Mutating an antibody Fv against bacterial 3-methylmercaptopropionyl-CoA ligase

Target, 3-methylmercaptopropionyl-CoA ligase: MIISGGENVYSAEVELALLKHPDIAMAAVVGAPDEKWGERVTALIVPKQGAALTEGEIQSHCRELLAGYKVPKTVLFEAALPLTPSGKVQKGPLRERLRHQ

Starting Fv, numbered sequentially along each chain: VH: EVQLQESGPSLVKPSQTLSLTCSVTGDSITDWDWSWIRKFPGNKLEYMGYIDDDGTTSYHPSLKSRISITRDTSKNQHYLQLSSVTTEDTATYYCANGPLWYWGEGTLVTVSA VL: DIVLTQSPATLSVTPGDSVSLSCRASQSSGVYFHWYQQKSHESPRLLIKYISERASGIPSRFSGSGSGTDFTLSINSVETEDFGMYFCQQQKKGLYTFGGGTKLEIK

Predicted starting complex, target first:
């Protein structure tokens, strides 16, 4: 659970909404430290091969499916995400990367 | 930075249970997945299994009848138990984070009568 | 079941030589293929992740390449601190699998 601006945001709900986009191969949502929000809802996206996605497109997609406070405020694009052997995204590496900003 | 340290006995008798502790500093163990790996004499590495950030475990099929990985979030530690050991379980045991980016120093465990 | 076959088992070189270490996987895992170094009395160290991306702090003389089932670790101008064991690792079918290793040793 991410607490952003005093609101509860469940990463799984946002991730499911992201994965409805036909050009997203993988998605992970984490809270990144933020002075204004406490935590900033952050999406890390692996596009499908050949897809060209922008932060604005991802955010617009999420606004159609989610309440506004759940829409990722930051979208980052990745070539791959760290997975467990069973295919679950490992969020530890992602949280560690985002602390270094 | 995540740091890991193995601890436990260096000598275990056959048929007993090998028990090791991995102490984690620099982050909460609930923020990461955690893995155990061992290296046999002759430099063969074997991935043993993991516990994920929600406490779900997965084990190498050859070990699944003998292995248990658990955690204690209040102590920021995770544990390996390997039952019914034989001399073939003699190895250096490492704990690591989920993607195997950060490794402990390793601890040699000898199984001998 | 995944098998990673590393060759050669031992590679004897003089410092300054450039070398290539081979790893062949029995099945492809896409980009989930990595290289580790282990020097005597040390823990394994991640060198290359996702086929070709150097891990933090790894010198540029190390590079990874390959695709599908055939992968190469290259070391341009071997230095004395490079001697040790090198392992490839792949993730597929619920497991992390390591190769048998290549020992890089001084000639």

All structures and binding outcomes here were computed predictions, and none was measured experimentally.

1. VH D52E, VH W101Y and VL Q91S made the modelled interaction stronger and were carried forward. In CDR-H2, VH E52 kept the salt bridge to target K88 and added hydrogen bonds to target T84 and S86, probably through its longer reach. VH Y101 lay against target P93 as the tryptophan had, while VL S91 gave up hydrogen bonds to the backbone of target L83 and T84. No single mutation could be credited.

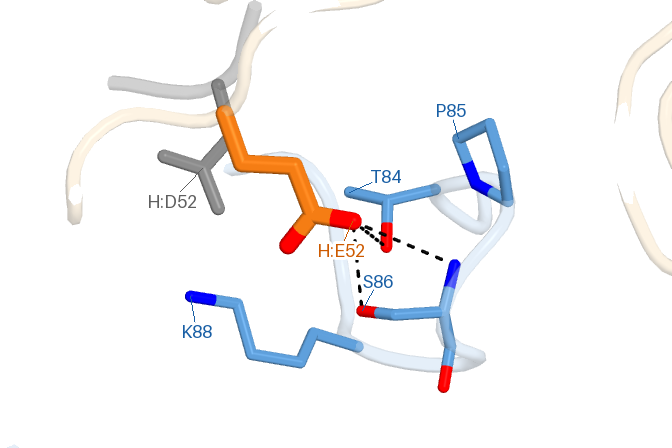
VH D52E, with the old side chain gray, the new one orange, and target T84, P85, S86 and K88 blue. Throughout, dashed lines are the polar contacts of just the one model drawn; the text counts only contacts that most of the models share.

2. With VH W32F, VH E52L and VL Y32F, the Fv was predicted to bind far more weakly than the best design so far and could not be placed reliably. VH W32 had covered target G92, P93 and E96. Leucine could not reproduce the polar bonds of VH E52, and phenylalanine lacked the hydroxyl through which VL Y32 probably bonded to the backbone of target L81. Any of these changes may have mattered.

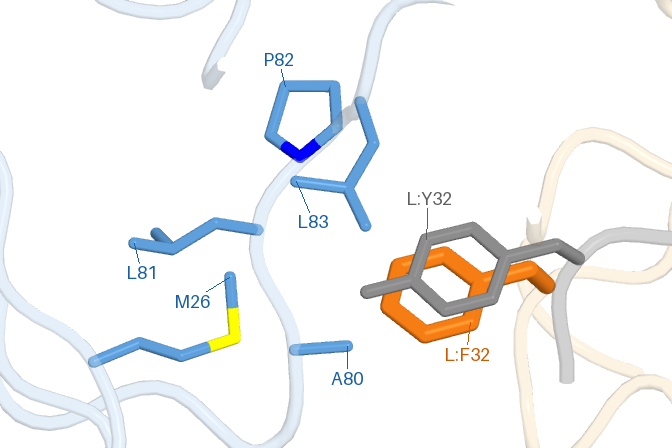
VL Y32F beside target M26 and A80 to L83.

3. The predicted effect of VH Y50E, VH Y101L and VL S91Y was strongly negative. VH E50 still touched target P85 but lost the tyrosine's contacts with target T84 and Q90, and VH L101 left target P93. The Fv shifted, and new contacts from VL Y91 to target L83 and T84 evidently did not compensate.

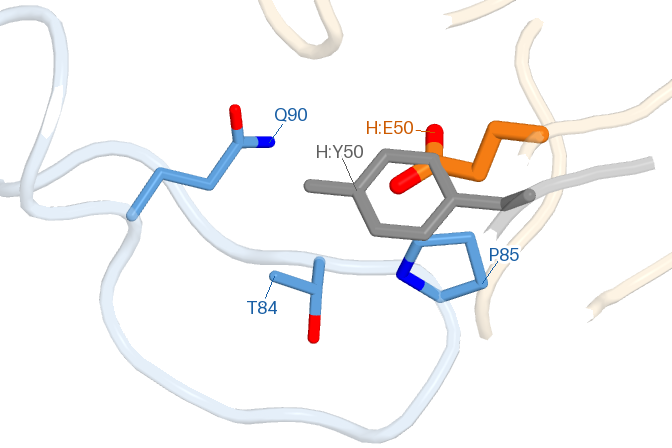
VH Y50E with target T84, P85 and Q90.

4. VH P99T, in CDR-H3, strengthened the modelled interaction and was kept. Proline had rested on target Q90 and P93. Threonine instead met target P82, and both it and VH G98 formed backbone hydrogen bonds to target Q90. Replacing proline frees a backbone NH and relaxes the loop, which may have allowed these bonds.

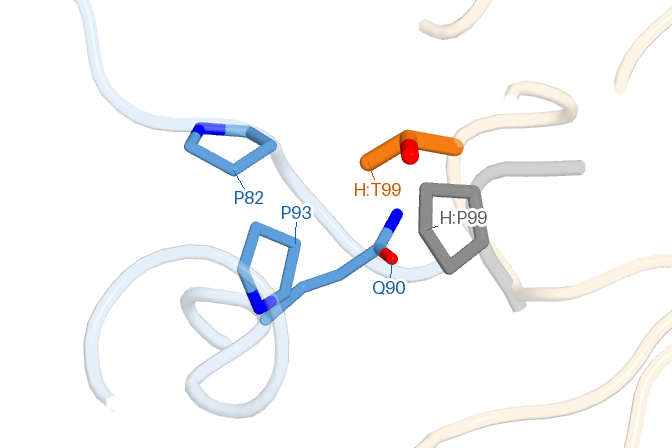
VH P99T among target P82, Q90 and P93.

5. VL V31L left predicted binding about the same and was not kept. This CDR-L1 valine had grazed target A80, and leucine only brushed target A79 and A80, apparently burying little extra surface.

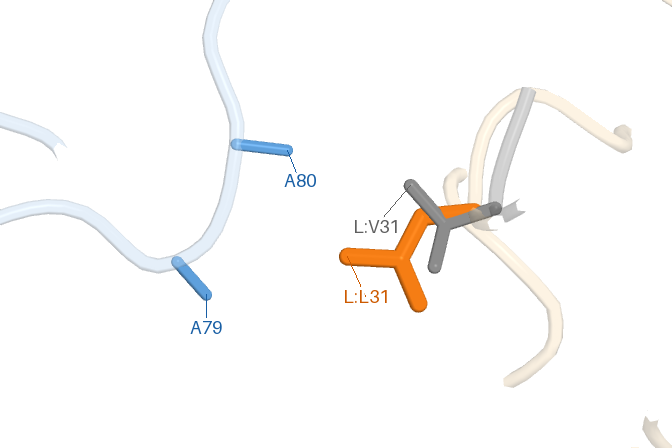
VL V31L next to target A79 and A80.

6. The predicted effect of VH Y50T was roughly neutral, and tyrosine stayed. Threonine retained contact with target P85 but lost the packing on target T84 and the hydrogen bond to target Q90. VH D33 and T99 settled against target Q90, perhaps offsetting the loss.

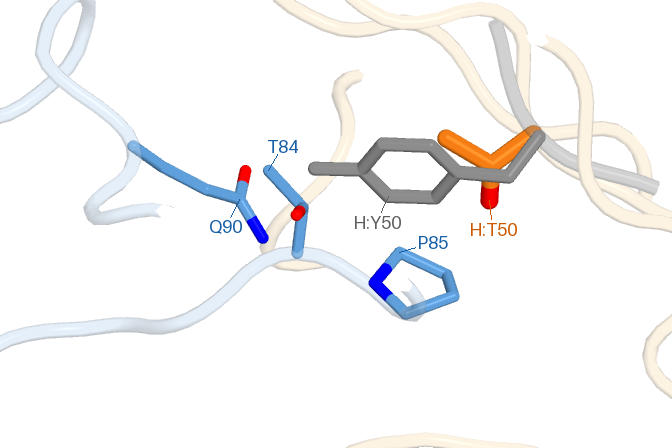
VH Y50T with target T84, P85 and Q90.

7. After VH D53K, VL Y32G and VL G94S, the modelled interaction became much weaker, with no trustworthy arrangement of the complex. VH D53 had paired with target K88, which lysine would probably repel. Glycine removed the VL Y32 ring that had lain on target L83, and serine may have disturbed the backbone hydrogen bond between VL G94 and target P85.

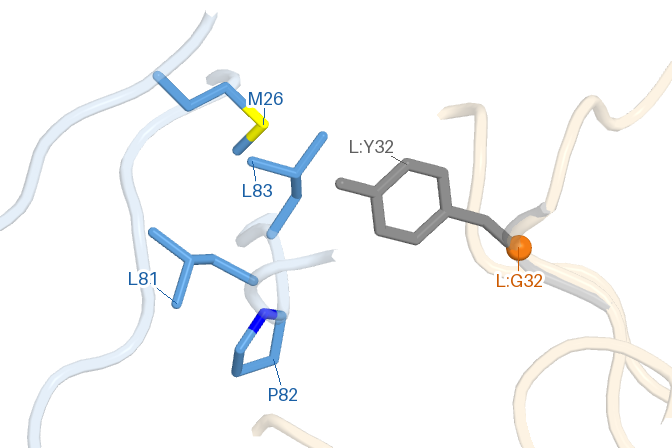
VL Y32G laid onto the earlier design's pose, near target M26, L81, P82 and L83.

8. VH D31S, VL L95M and VL Y96W made little predicted difference and were set aside. VH S31 preserved the hydrogen bond to target R95, as expected for one made by the backbone. In CDR-L3, VL M95 lost only a glancing contact with target P85. VL W96 dropped the tyrosine's hydrogen bonds to target L83 and Q90 but covered target T84 and P85, suggesting that a larger ring could compensate.

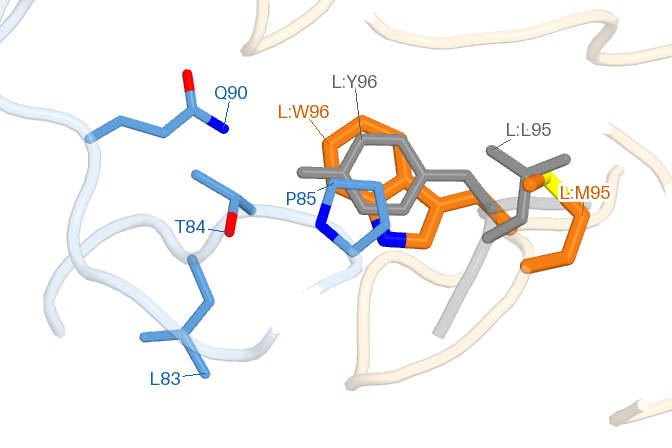
VL Y96W and L95M beside target L83, T84, P85 and Q90.

9. VH D33T, VH Y50Q and VL Y96Q had a large negative predicted effect. VH position 33 stayed marginal, but both glutamines lost the tyrosines' hydrogen bonds to target Q90, and VL Q96 made no lasting contact at all. Removing both rings around target P85 was a plausible cause.

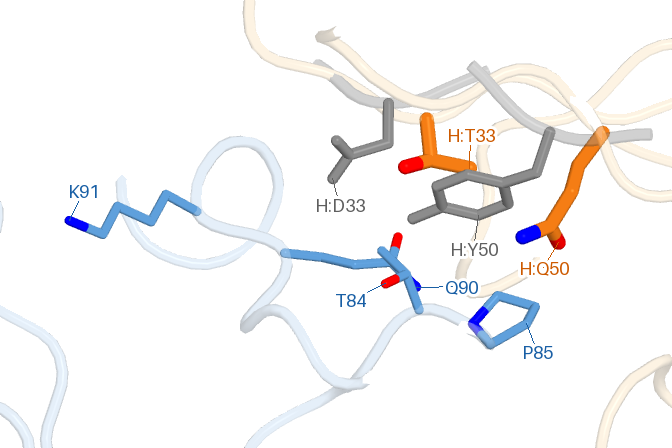
VH Y50Q and D33T with target T84, P85, Q90 and K91.

10. The variant with VH G98F, VH Y102E and VL Y50D was predicted to bind much more weakly, and its position on the target was uncertain. Phenylalanine may have crowded the site where VH G98 bonded to target Q90. VH Y102 had hydrogen-bonded to target E96, which glutamate would tend to repel, and aspartate put a charge where VL Y50 had covered nonpolar target A80.

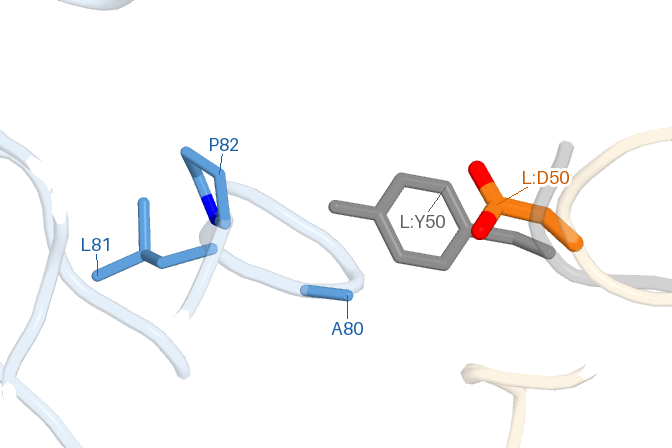
VL Y50D near target A80, L81 and P82.

11. VL A55V left the modelled interaction essentially unchanged and was not adopted. Neither side chain at this CDR-L2 position made a persistent contact with the target.

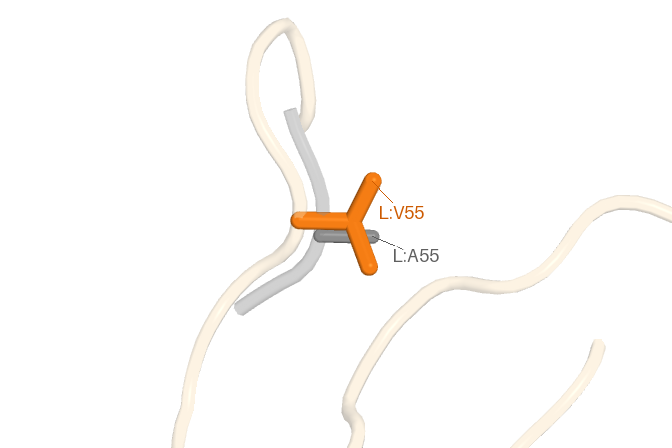
VL A55V, with no target residue close enough to draw.

12. VH Y50R greatly weakened the modelled interaction. Arginine kept the contact with target P85 and a hydrogen bond to target Q90, but no longer lay on target T84, and VH E52 lost its hydrogen bonds to target T84 and S86. Since threonine had been tolerated, the likelier problem was a long, charged side chain disturbing its neighbour rather than the missing ring.

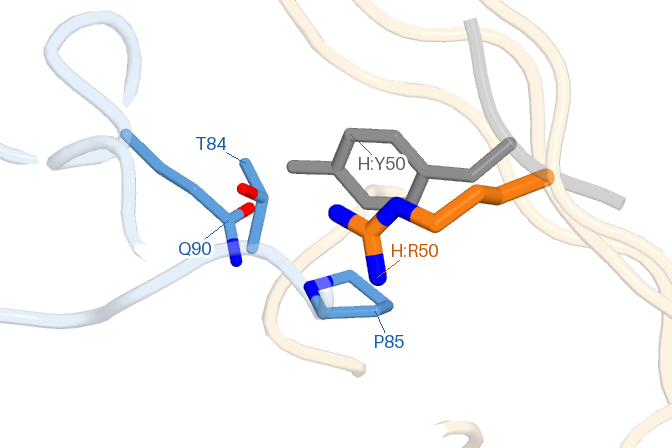
VH Y50R with target T84, P85 and Q90.

13. For VH Y50P, VH T99K and VL L95T, the predicted effect was strongly negative, and no dependable complex emerged. Proline may have distorted the VH backbone facing target T84 and P85, and lysine may have fitted poorly where VH T99 met target P82 and Q90. VL L95 had only skimmed target P85.

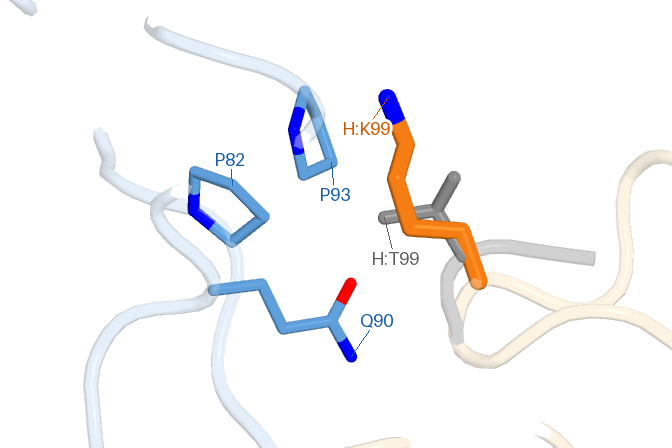
VH T99K among target P82, Q90 and P93.

14. VH S58D, VH Y102S and VL V31L gave much weaker predicted binding. VH D58 lost the serine's contact with target P85, and VH S102, presumably too short, lost both the packing and the hydrogen bond to target E96. VL L31 settled onto target A79 and A80 without rescuing the combination.

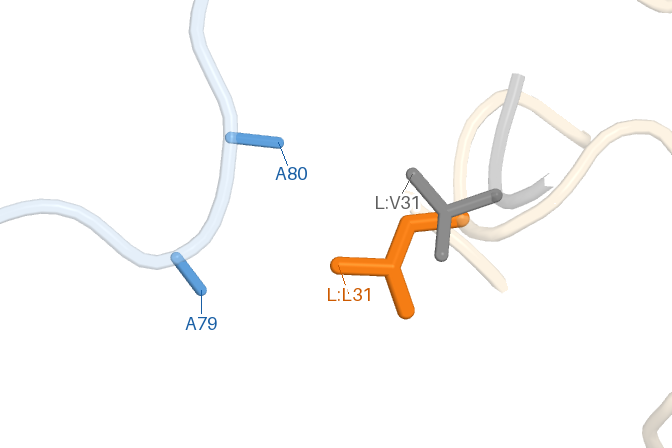
VL V31L alongside target A79 and A80.

15. With VH T99S, VL K93T and VL Y96L, the modelled interaction got far weaker. VH S99 touched target P93 instead of P82 and Q90, and VL T93 lost the lysine's contacts with target S86 and G87. VL L96, lacking ring and hydroxyl, scarcely reached target P85. The salt bridge from VH D27 to target R99 also broke, suggesting wider loosening.

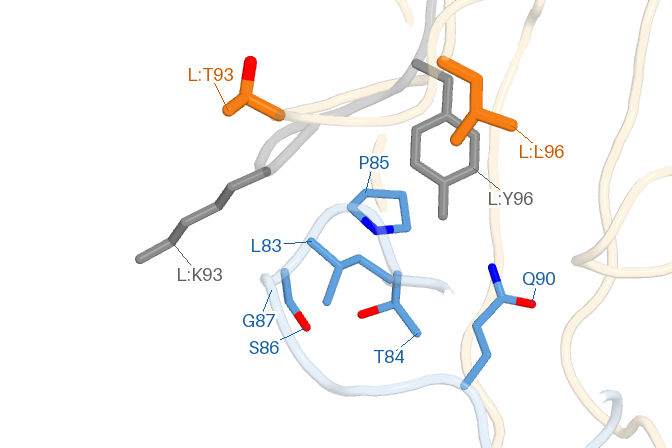
VL Y96L and K93T beside target L83 to G87 and Q90.

16. Carrying VH S58G, VL V31L and VL K92G, the Fv was predicted to bind more tightly than the best design so far, and all three were kept. VL L31 lay against target A79, VH G58 gave up contact with target P85, and VL position 92 had no stable contact before or after. VH D33 gained packing on target T84 and Q90 as VH Y50 lost hold of them, and framework VH Y47 reached target P85. VL V31L alone had been neutral, so the glycines may have let the interface resettle, though the contacts did not clearly explain the gain.

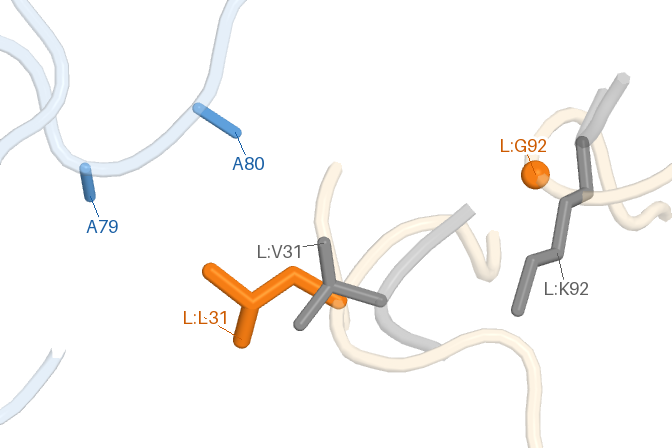
VL V31L and K92G with target A79 and A80.

The best design overall came from round 16 and was predicted to bind far more tightly than the start, with a confidently modelled interface. It combined VH D52E, S58G, P99T and W101Y with VL V31L, Q91S and K92G.

Final Fv: VH: EVQLQESGPSLVKPSQTLSLTCSVTGDSITDWDWSWIRKFPGNKLEYMGYIEDDGTTGYHPSLKSRISITRDTSKNQHYLQLSSVTTEDTATYYCANGTLYYWGEGTLVTVSA VL: DIVLTQSPATLSVTPGDSVSLSCRASQSSGLYFHWYQQKSHESPRLLIKYISERASGIPSRFSGSGSGTDFTLSINSVETEDFGMYFCQQSGKGLYTFGGGTKLEIK

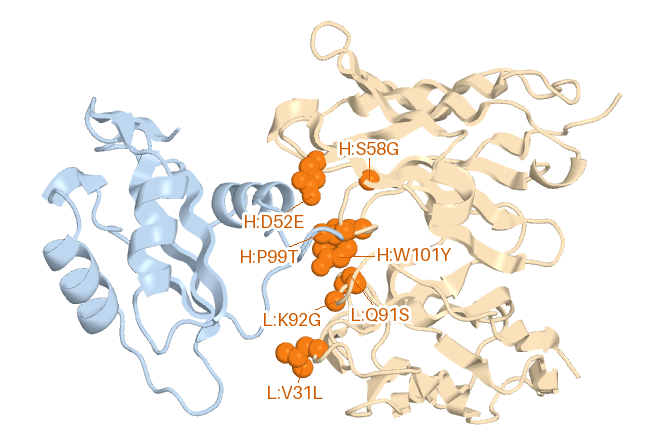
The final complex, with the target pale blue, the Fv pale orange and side chains that differ from the start as orange spheres.

The predictions favored a binder that enclosed the target loop from A79 to Q90 with rings and polar partners. Aromatic VL Y32 and Y50 covered its start, while VL Y96, VH Y47 and VH Y50 surrounded target P85. Acidic VH D53 and D54 paired with target K88, and the longer VH E52 hydrogen-bonded to target T84 and S86. The only gain isolated to one mutation was threonine over proline at VH 99, with the CDR-H3 backbone bonding to target Q90. Along the target helix, aromatic VH W32 and Y102 met target E96, and acidic VH D27 paired with target R99.

The predictions disfavored arginine at VH 50, although small, neutral threonine was tolerated. Other cautions came from combined mutations and were less certain: avoid nonaromatic residues at VL 96, loss of the tyrosines at VL 32 and VH 102, bulky side chains at VH 98 and 99, and like charges facing target K88 or E96.